# A minibinder for an OmpR-like response regulator

Our target is an OmpR-like response regulator from Malacoplasma, possibly just one domain of it.

Target sequence: MKTNILFIYDISKTLDAIKLELDSELFVIDACNDFDTAKEKLSVLKYDIVILSYDNDNFNDAIAMIQLVRSKSVLIDIIAYSHFYNLENILNIYKAGSNDFILAPIEPKILKAKILSMSRKYEVLNSKYFNNIVKYGDFVVDRDANIVFLKNTQVDFTKKEYRIIRYLMKANGTPVSKAELQKAIWGYEDEKSKIVEVTISQIKKKLNNKYLKTVLKEGYILESK

Starting binder: MRTFLVKYIEGDKVYTFIAEVEDGKMKLSGKGAKKLSEEVRERIFELAEREPNSEAILLLRLN

A model of the two together, with the target as the first chain:
């Protein structure tokens, strides 16, 4: 997936420098020289980051552009920049919905770092939230949330049922005996107890009597398909 | 049909569910989808069509 960037207004030297710095396999850079063309592009194309410059003559148009971008999506990252320092104008830039402001001249390596930081936060979040996802054929397991999906439908397991499912997945088609399951999940062995059989029966019902099989004299298997 | 594992992040809470997207339509499955407003549902669909991630809504393509 590539990050789509729209540059707006007269920033041709900065744009050329940024194109040299950014990996074209990760980024697609589009540009336009005025806000009217920008409005047309935003109506037809989708962008992840909008970088716009302004001067004193077009500040109100820049505010309107930021508001337009924000009306389309709160997810678009907006960087505004200008050669002109004015505190009240900068505060209004943020109020209109910009995520950042840079006083020009922009150091190209700094602008690159800001772009990468905006793009990189999604990679960090993916690693944080999708690090413990297990695929086992028709099953998808979120180990952080202890949630099981079977063919895209959530199956509500009790804590003990979930632990059995995970244990059988780790066995990967090798039969697991009643005694092994009882010790692993309940921490004791009692040949008179029926707790494993009852729990297995409950799991089988939740799986529509598919996937979980009893192997005579060997124990239980969870098939992946 | 495209299938995504979705994480919706609201403060300290994380809601996990499945989104199935086909022919301009989306179906959400899982307990984590019960509280979603229509605005959030529309945003998930928009993100799934672009296949990007956002700070509050993350998608992992499963197929």
């Amino acid at each position: 997936m590539k990050t789509n960037i729209l540059f707006i207004y007269d920033i041709s030297k900065t744009l050329d420098a940024i194109k040299l710095e950014l990996d074209s396999e990760l980024f697609v850079i589009d540009a336009c020289n005025d806000f009217d063309t920008a409005k047309e592009k935003l109506s037809v194309l989708k962008y992840d980051i909008v970088i716009l410059s302004y001067d004193n003559d077009n500040f109100n148009d820049a505010i309107a552009m930021i508001q337009l971008v924000r009306s389309k999506s709160v997810l678009i990252d907006i960087i505004a920049y200008s050669h002109f320092y004015n505190l009240e104008n900068i505060l209004n830039i943020y109020k209109a919905g910009s995520n950042d402001f840079i006083l020009a001249p922009i150091e190209p390596k700094i602008l690159k770092a800001k772009i990468l930081s905006m793009s990189r936060k999604y990679e960090v979040l993916n690693s944080k939230y999708f690090n413990n996802i297990v695929k086992y054929g028709d099953f998808v397991v979120d180990r952080d949330a202890n949630i099981v999906f079977l063919k895209n439908t959530q199956v509500d397991f009790t804590k003990k049922e979930y632990r059995i499912i995970r244990y059988l997945m780790k066995a990967n088609g090798t039969p697991v005996s009643k005694a092994e399951l009882q010790k692993a999940i309940w921490g004791y062995e009692d040949e008179k107890s029926k707790i494993v059989e009852v729990t297995i029966s409950q799991i089988k019902k939740k799986l529509n009597n598919k996937y979980l099989k009893t192997v005579l004299k060997e124990g239980y298997i969870l098939e992946s398909k | 049909m495209r299938t995504f594992l979705v994480k919706y992040i609201e403060g300290d809470k994380v809601y996990t569910f499945i989104a199935e997207v086909e022919d301009g339509k989306m179906k959400l499955s899982g307990k984590g989808a019960k509280k979603l407003s229509e605005e959030v549902r529309e945003r998930i669909f928009e993100l799934a069509e672009r296949e990007p991630n956002s700070e509050a809504i993350l998608l992992l393509r499963l197929n």

Every structure and every change in binding here comes from computation rather than measurement.

## The strands and nearby loops

We begin with Lys7Gln/Glu20Asp/Lys31Asp, a variant predicted to bind more weakly than its parent sequence, the starting design. In the parent, binder Lys7 and Lys31 form salt bridges with target Asp142 and Asp156, and Glu20 hydrogen-bonds to target Asn152. The variant cannot be placed reliably. Removing both positive charges plausibly hurts, though I can't separate the substitutions.

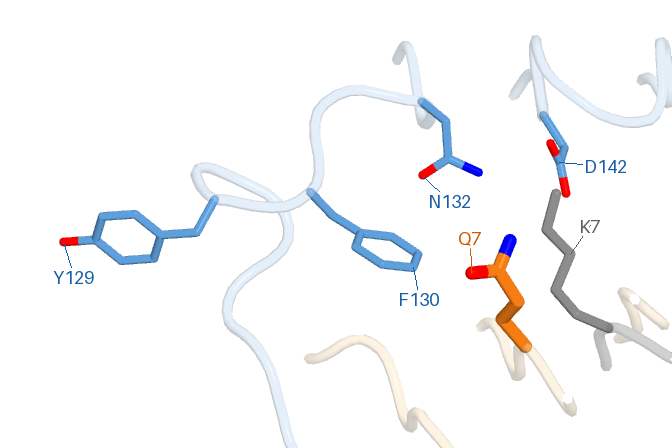
Lys7Gln near target Tyr129, Phe130 and Asp142, with the old side chain gray, the new one orange and target residues blue. The close-ups each come from a single predicted structure, whose polar contacts are dashed; the description keeps to bonds found in a majority of the models.

Here's my read on Lys7Arg/Glu20Ser/Leu59Arg: probably a loss in affinity. Again the binding mode is uncertain. Arginine keeps the charge at position 7, but serine may be too short to reach target Asn152, and Leu59Arg adds a charge on a strand that only grazes target Phe130.

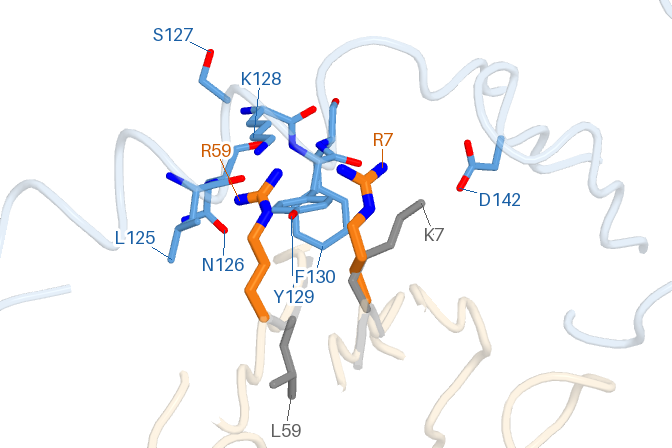
Lys7Arg and Leu59Arg, laid onto the parent's pose, near target Asn126, Tyr129, Phe130 and Asp142.

For Thr3Val/Arg43Glu/Glu55Phe, the predicted affinity improves. The binder shifts, and Val3 settles against target Asn152, which threonine only brushed. Helix residue 43, now negative, lies near target Lys46, while binder Arg50 picks up target Leu45. Position 55 gives up a salt bridge to target Lys121 without finding a steady partner. This variant becomes the parent sequence.

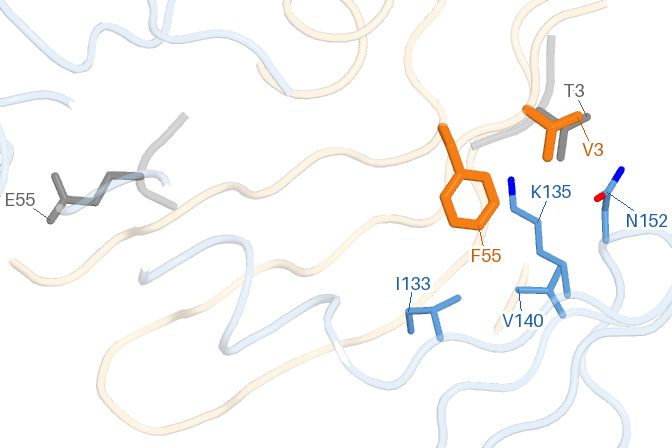
Glu55Phe and Thr3Val, with the old binder laid onto the new pose, and target Ile133, Lys135, Val140 and Asn152.

The Ile9Ser/Phe17Tyr/Phe55Leu variant is predicted to be a much weaker binder than the parent sequence. No convincing complex emerges. Binder Phe17 and Phe55 make little contact in the parent, whereas Ile9 rests on target Tyr129, so I suspect the small, polar serine, which would cover that ring poorly.

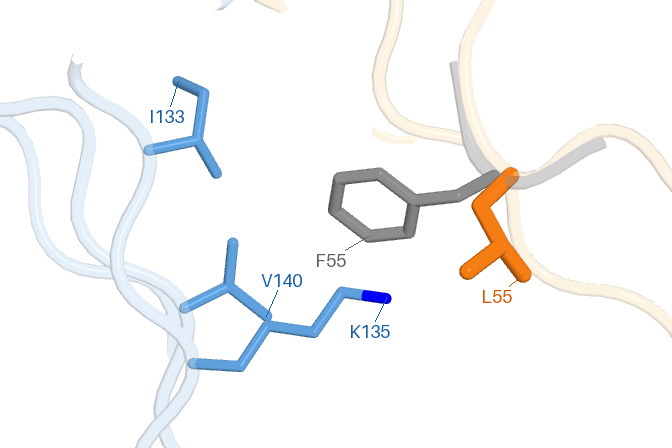
Phe55Leu, laid onto the parent's pose, near target Ile133, Lys135 and Val140.

## The helix, the loop after it and the sheet face

My read on Leu47His is a probable gain in affinity. Both residues lie against target Lys46 from the binder's helix, so the contacts don't explain the difference. We carry His47 forward.

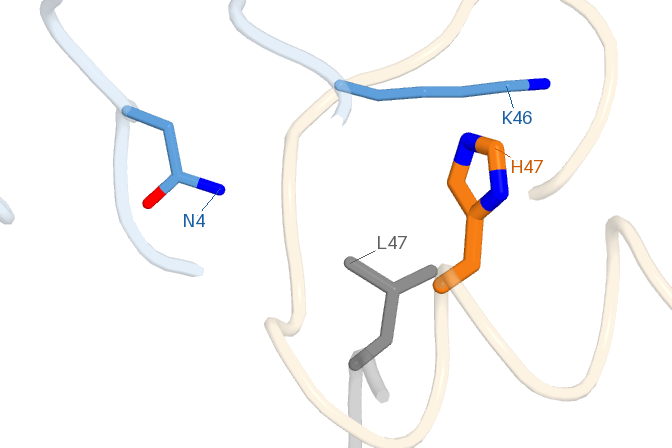
Leu47His beside target Asn4 and Lys46.

With Leu5Trp/Glu51Gln/Leu62Glu, the computed affinity declines sharply. The variant has no dependable pose. In the parent, binder Leu5 sits among target Phe130, Ile133 and Phe149, Leu62 touches target Val140, and residue 51 pairs its backbone with target Lys2. Tryptophan may crowd that hydrophobic patch, and glutamate is a poor partner for valine.

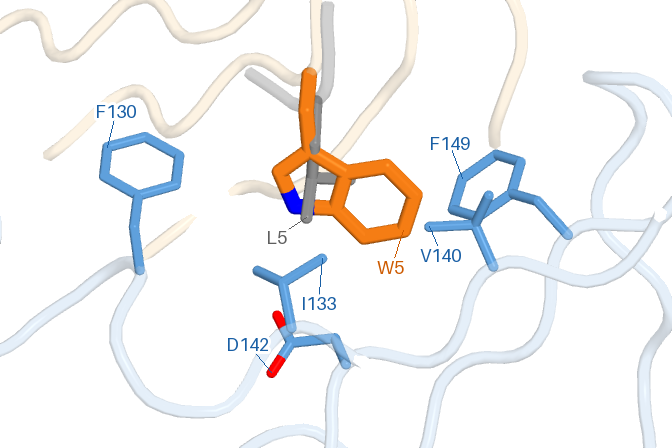
Leu5Trp among target Phe130, Ile133, Val140 and Phe149.

Pro52Ala/Ala56Asp/Leu60Lys is predicted to bind more strongly than the parent sequence. Loop residue 56, previously without a steady partner, now forms a salt bridge with target Lys46, and residue 52 moves from target Asn4 to Lys2. Lys60 keeps leucine's contact with target Phe130 but loses Ile133. Meanwhile, binder His47 hydrogen-bonds to the target's Lys46 backbone, and Arg50 reaches target Val28. The salt bridge is an attractive explanation, but it isn't isolated. All three substitutions stay.

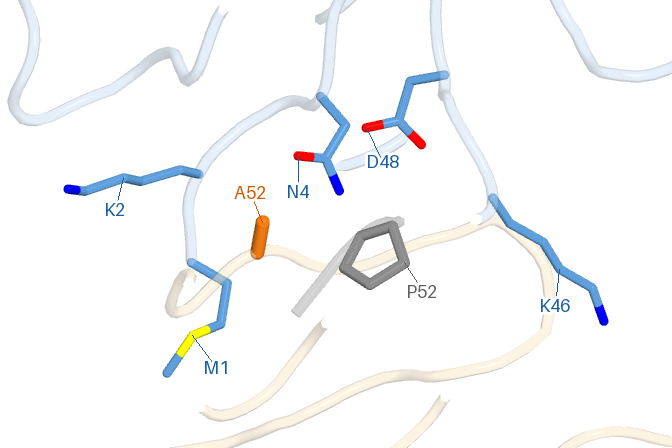
Pro52Ala near target Met1, Lys2 and Asn4.

My read on Lys7Leu is that it probably loses affinity. Leucine still touches target Tyr129 and Phe130, but cannot form the salt bridge with Asp142. Neighbouring contacts slip too: binder Leu5 leaves target Phe130, and Val14 leaves Tyr129. Lysine seems to do two jobs here, laying its hydrocarbon stem against the rings and offering its charged tip to the aspartate.

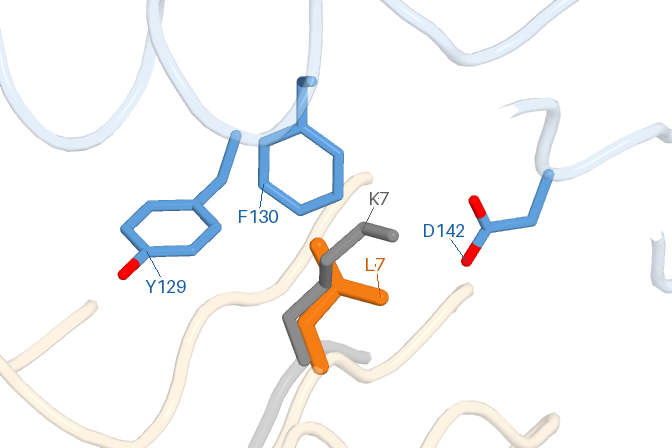
Lys7Leu with target Tyr129, Phe130 and Asp142.

For Lys31Arg/His47Leu/Asn53Ser, the modelled affinity improves. Ser53 keeps the backbone pairing with target Lys2 and adds a backbone hydrogen bond to Asn4. Arg31 holds on to target Gln154 but drops the salt bridge to Asp156. Restored Leu47 touches target Leu45 and lets go of Lys46, and binder Glu43 loses its salt bridge to that lysine. The better-anchored loop may outweigh these losses, and we have a new parent sequence.

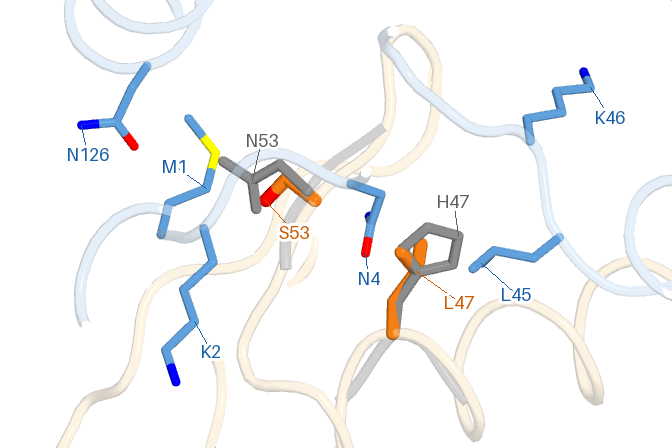
Asn53Ser and His47Leu near target Lys2, Asn4, Leu45 and Lys46.

The Leu5Gln/Ile9Val/Leu58Ile variant is expected to bind far more weakly than the parent sequence. Its placement is unclear. All three strand positions ordinarily meet the target's hydrophobic surface around Tyr129, Phe130 and Ile133. Glutamine brings polarity, valine shortens the reach and isoleucine moves a branch, and any of these could spoil the fit.

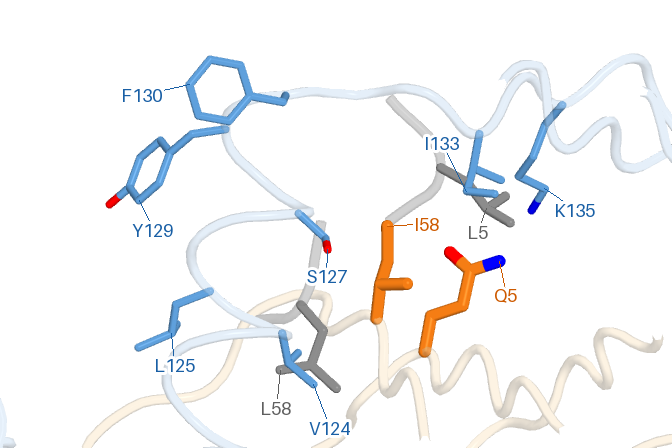
Leu58Ile and Leu5Gln near target Tyr129, Phe130 and Ile133.

## The edges of the interface

Here's my read on Leu47Phe/Ala52Gly/Asn53's replacement together, written Leu47Phe/Ala52Gly/Ser53Ile: probably a loss in affinity. Ile53 touches target Met1 and Tyr122 but gives up the backbone hydrogen bonds to Lys2 and Asn4. Gly52 only skims those residues, Phe47 trades target Leu45 for Lys46, and binder Phe55 loses target Ile76, a contact it has acquired along the way. The new nonpolar contacts apparently don't make up for a loosened loop.

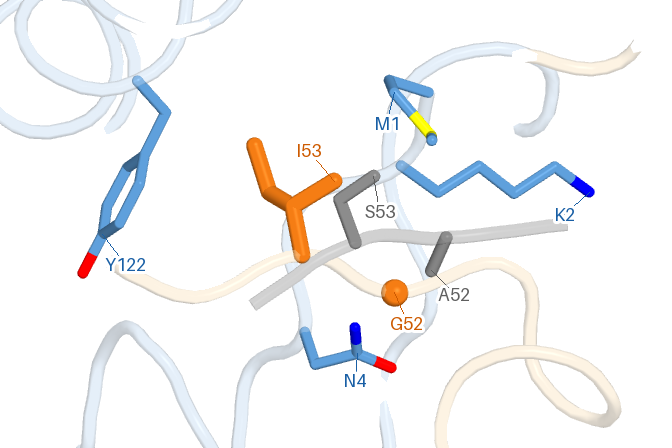
Ser53Ile and Ala52Gly near target Met1, Lys2, Asn4 and Tyr122.

For Val3Thr, the predicted affinity declines. The two side chains have similar shapes, but swapping a methyl for a hydroxyl leaves only a glancing contact with target Asn152. This lone reversal suggests that valine contributed to the earlier gain.

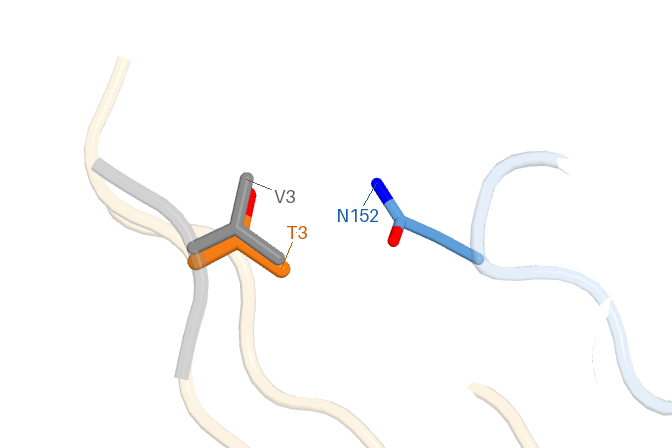
Val3Thr beside target Asn152.

Val3Gly/Phe55Asn/Asp56Gln is predicted to be a much weaker binder than the parent sequence. Gly3 scarcely reaches target Asn152, Asn55 leaves target Leu75 and Ile76, and neutral Gln56 exchanges the Lys46 salt bridge for contact with target Phe130. The binder shifts, and its helix loses contacts with target Val44 and Leu45. Several supports go at once, which may explain the size of the drop.

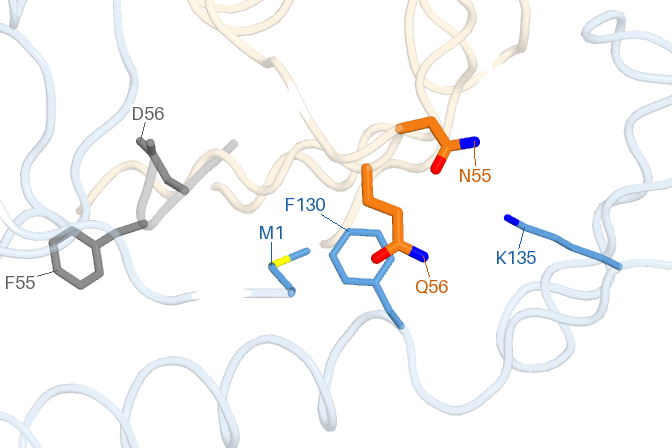
Phe55Asn and Asp56Gln, with the old binder laid onto the new pose, and target Met1, Phe130 and Lys135.

I read Glu51Asn as a probable loss in affinity. The loop's backbone bond from position 51 to target Lys2 disappears, and asparagine meets target Lys46 instead. As the pose shifts, binder Glu46, Leu47 and Arg50 lose target Val44, Leu45 and Val28 respectively, although Thr16 gains a hydrogen bond to target Asp142. So a side chain can matter even where the contact is through the backbone, perhaps by setting the loop's shape.

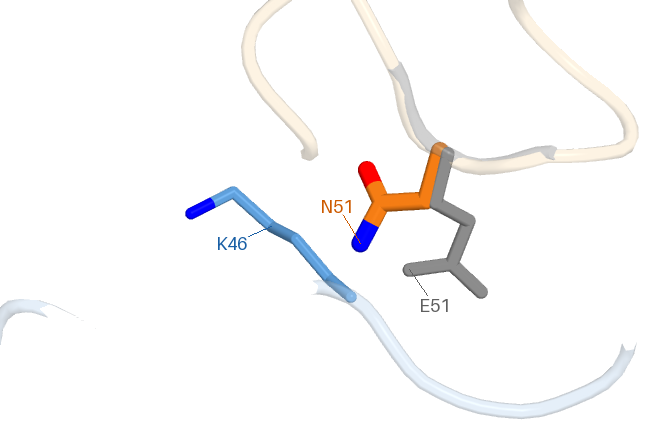
Glu51Asn, with the old binder laid onto the new pose, beside target Lys46.

## The rim of the sheet and the helix face

With Lys7Glu/Val14Ile/Glu43Tyr, the computed affinity falls steeply. The complex is too uncertain to read. Glu7 would face target Asp142 with a like charge, the most obvious suspect. But the variant also enlarges binder Val14 beside target Tyr129 and replaces Glu43, which hydrogen-bonds to the target's Lys46 backbone.

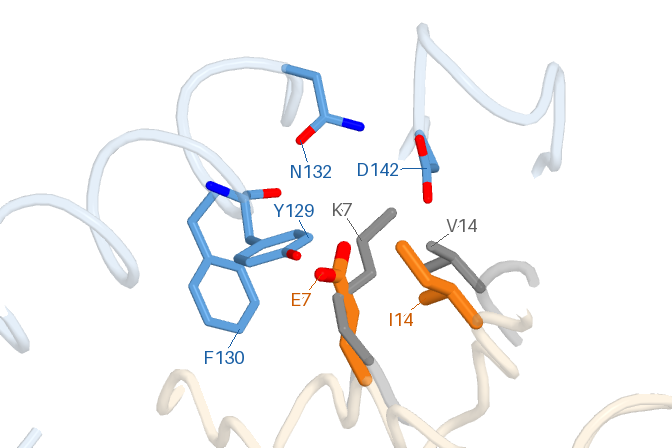
Lys7Glu and Val14Ile near target Tyr129, Phe130 and Asp142.

The Gly30Gln variant is predicted to bind more weakly than the parent sequence. Glycine lies lightly against target Phe149 and Gln154, while glutamine finds no lasting partner. Next door, binder Arg31 loses its backbone hydrogen bond to Gln154. Glycine may permit a turn that holds this bond in place.

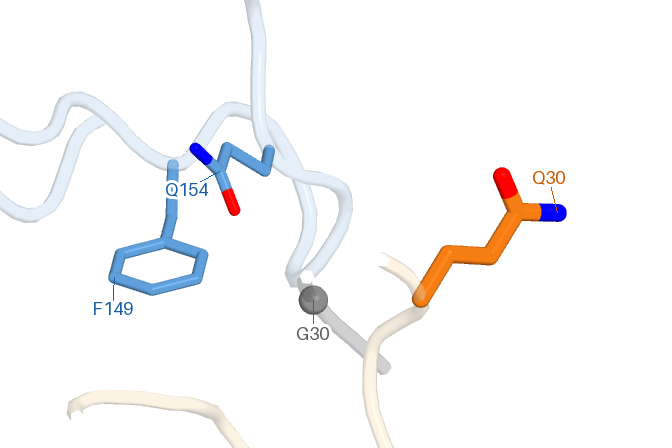
Gly30Gln near target Phe149 and Gln154.

My read on Ile9Leu/Ile18His/Arg50Gln is probably a large loss in affinity. No trustworthy pose results. In the parent, binder Arg50 forms a salt bridge with target Asp30, hydrogen-bonds to Asn4 and lies across Val28 and Leu45, a role that shorter, neutral glutamine is unlikely to fill. The other substitutions alter the residues facing target Tyr129 and Phe149, so the blame may be shared.

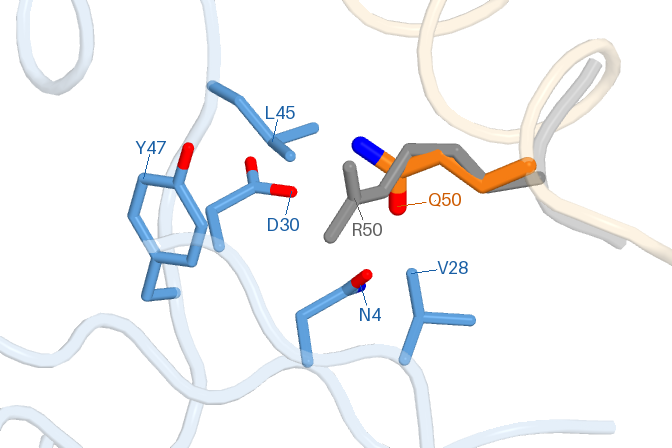
Arg50Gln, laid onto the parent's pose, near target Asn4, Val28, Asp30 and Leu45.

## The whole interface

The best design overall is the parent sequence established by Lys31Arg/His47Leu/Asn53Ser. It has a confidently modelled interface and is predicted to bind far better than the start.

Final binder: MRVFLVKYIEGDKVYTFIAEVEDGKMKLSGRGAKKLSEEVREEIFELAEREASSFDILLKRLN

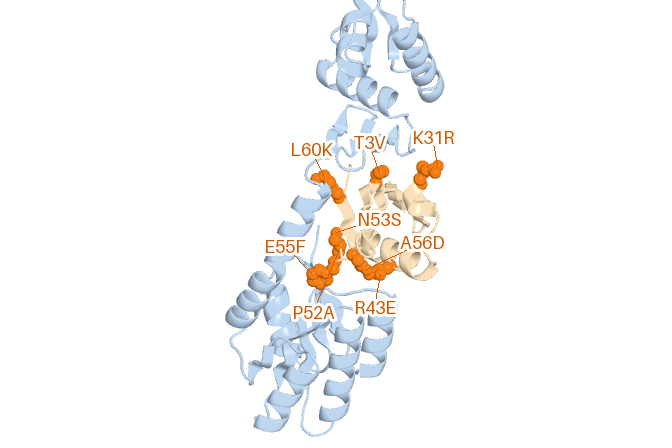
The final complex, with the target pale blue, the binder pale orange and side chains that differ from the start as orange spheres.

So what does this target want? The predictions favor a largely hydrophobic sheet, with binder Leu5, Ile9, Val14, Thr16, Ile18 and Leu58 covering target Tyr129, Phe130, Ile133, Ile147 and Phe149. At its rim, they favor Lys7 reaching target Asp142, valine at position 3 against target Asn152, and glycine at position 30.

Across the interface, the favored design sets binder Arg50 against target Asp30, Asp56 against target Lys46, and Phe55 against target Leu75 and Ile76. Binder Glu51, Ala52 and Ser53 hold the loop along target Lys2 and Asn4, largely through backbone hydrogen bonds.

The predictions argue against removing the charge at position 7, making position 3 polar, enlarging Gly30 or swapping Glu51 for asparagine. With less certainty, because these substitutions come in groups, they also discourage bulky or polar residues at position 5, polar ones at 9 and 18, and neutral ones at 50 and 56.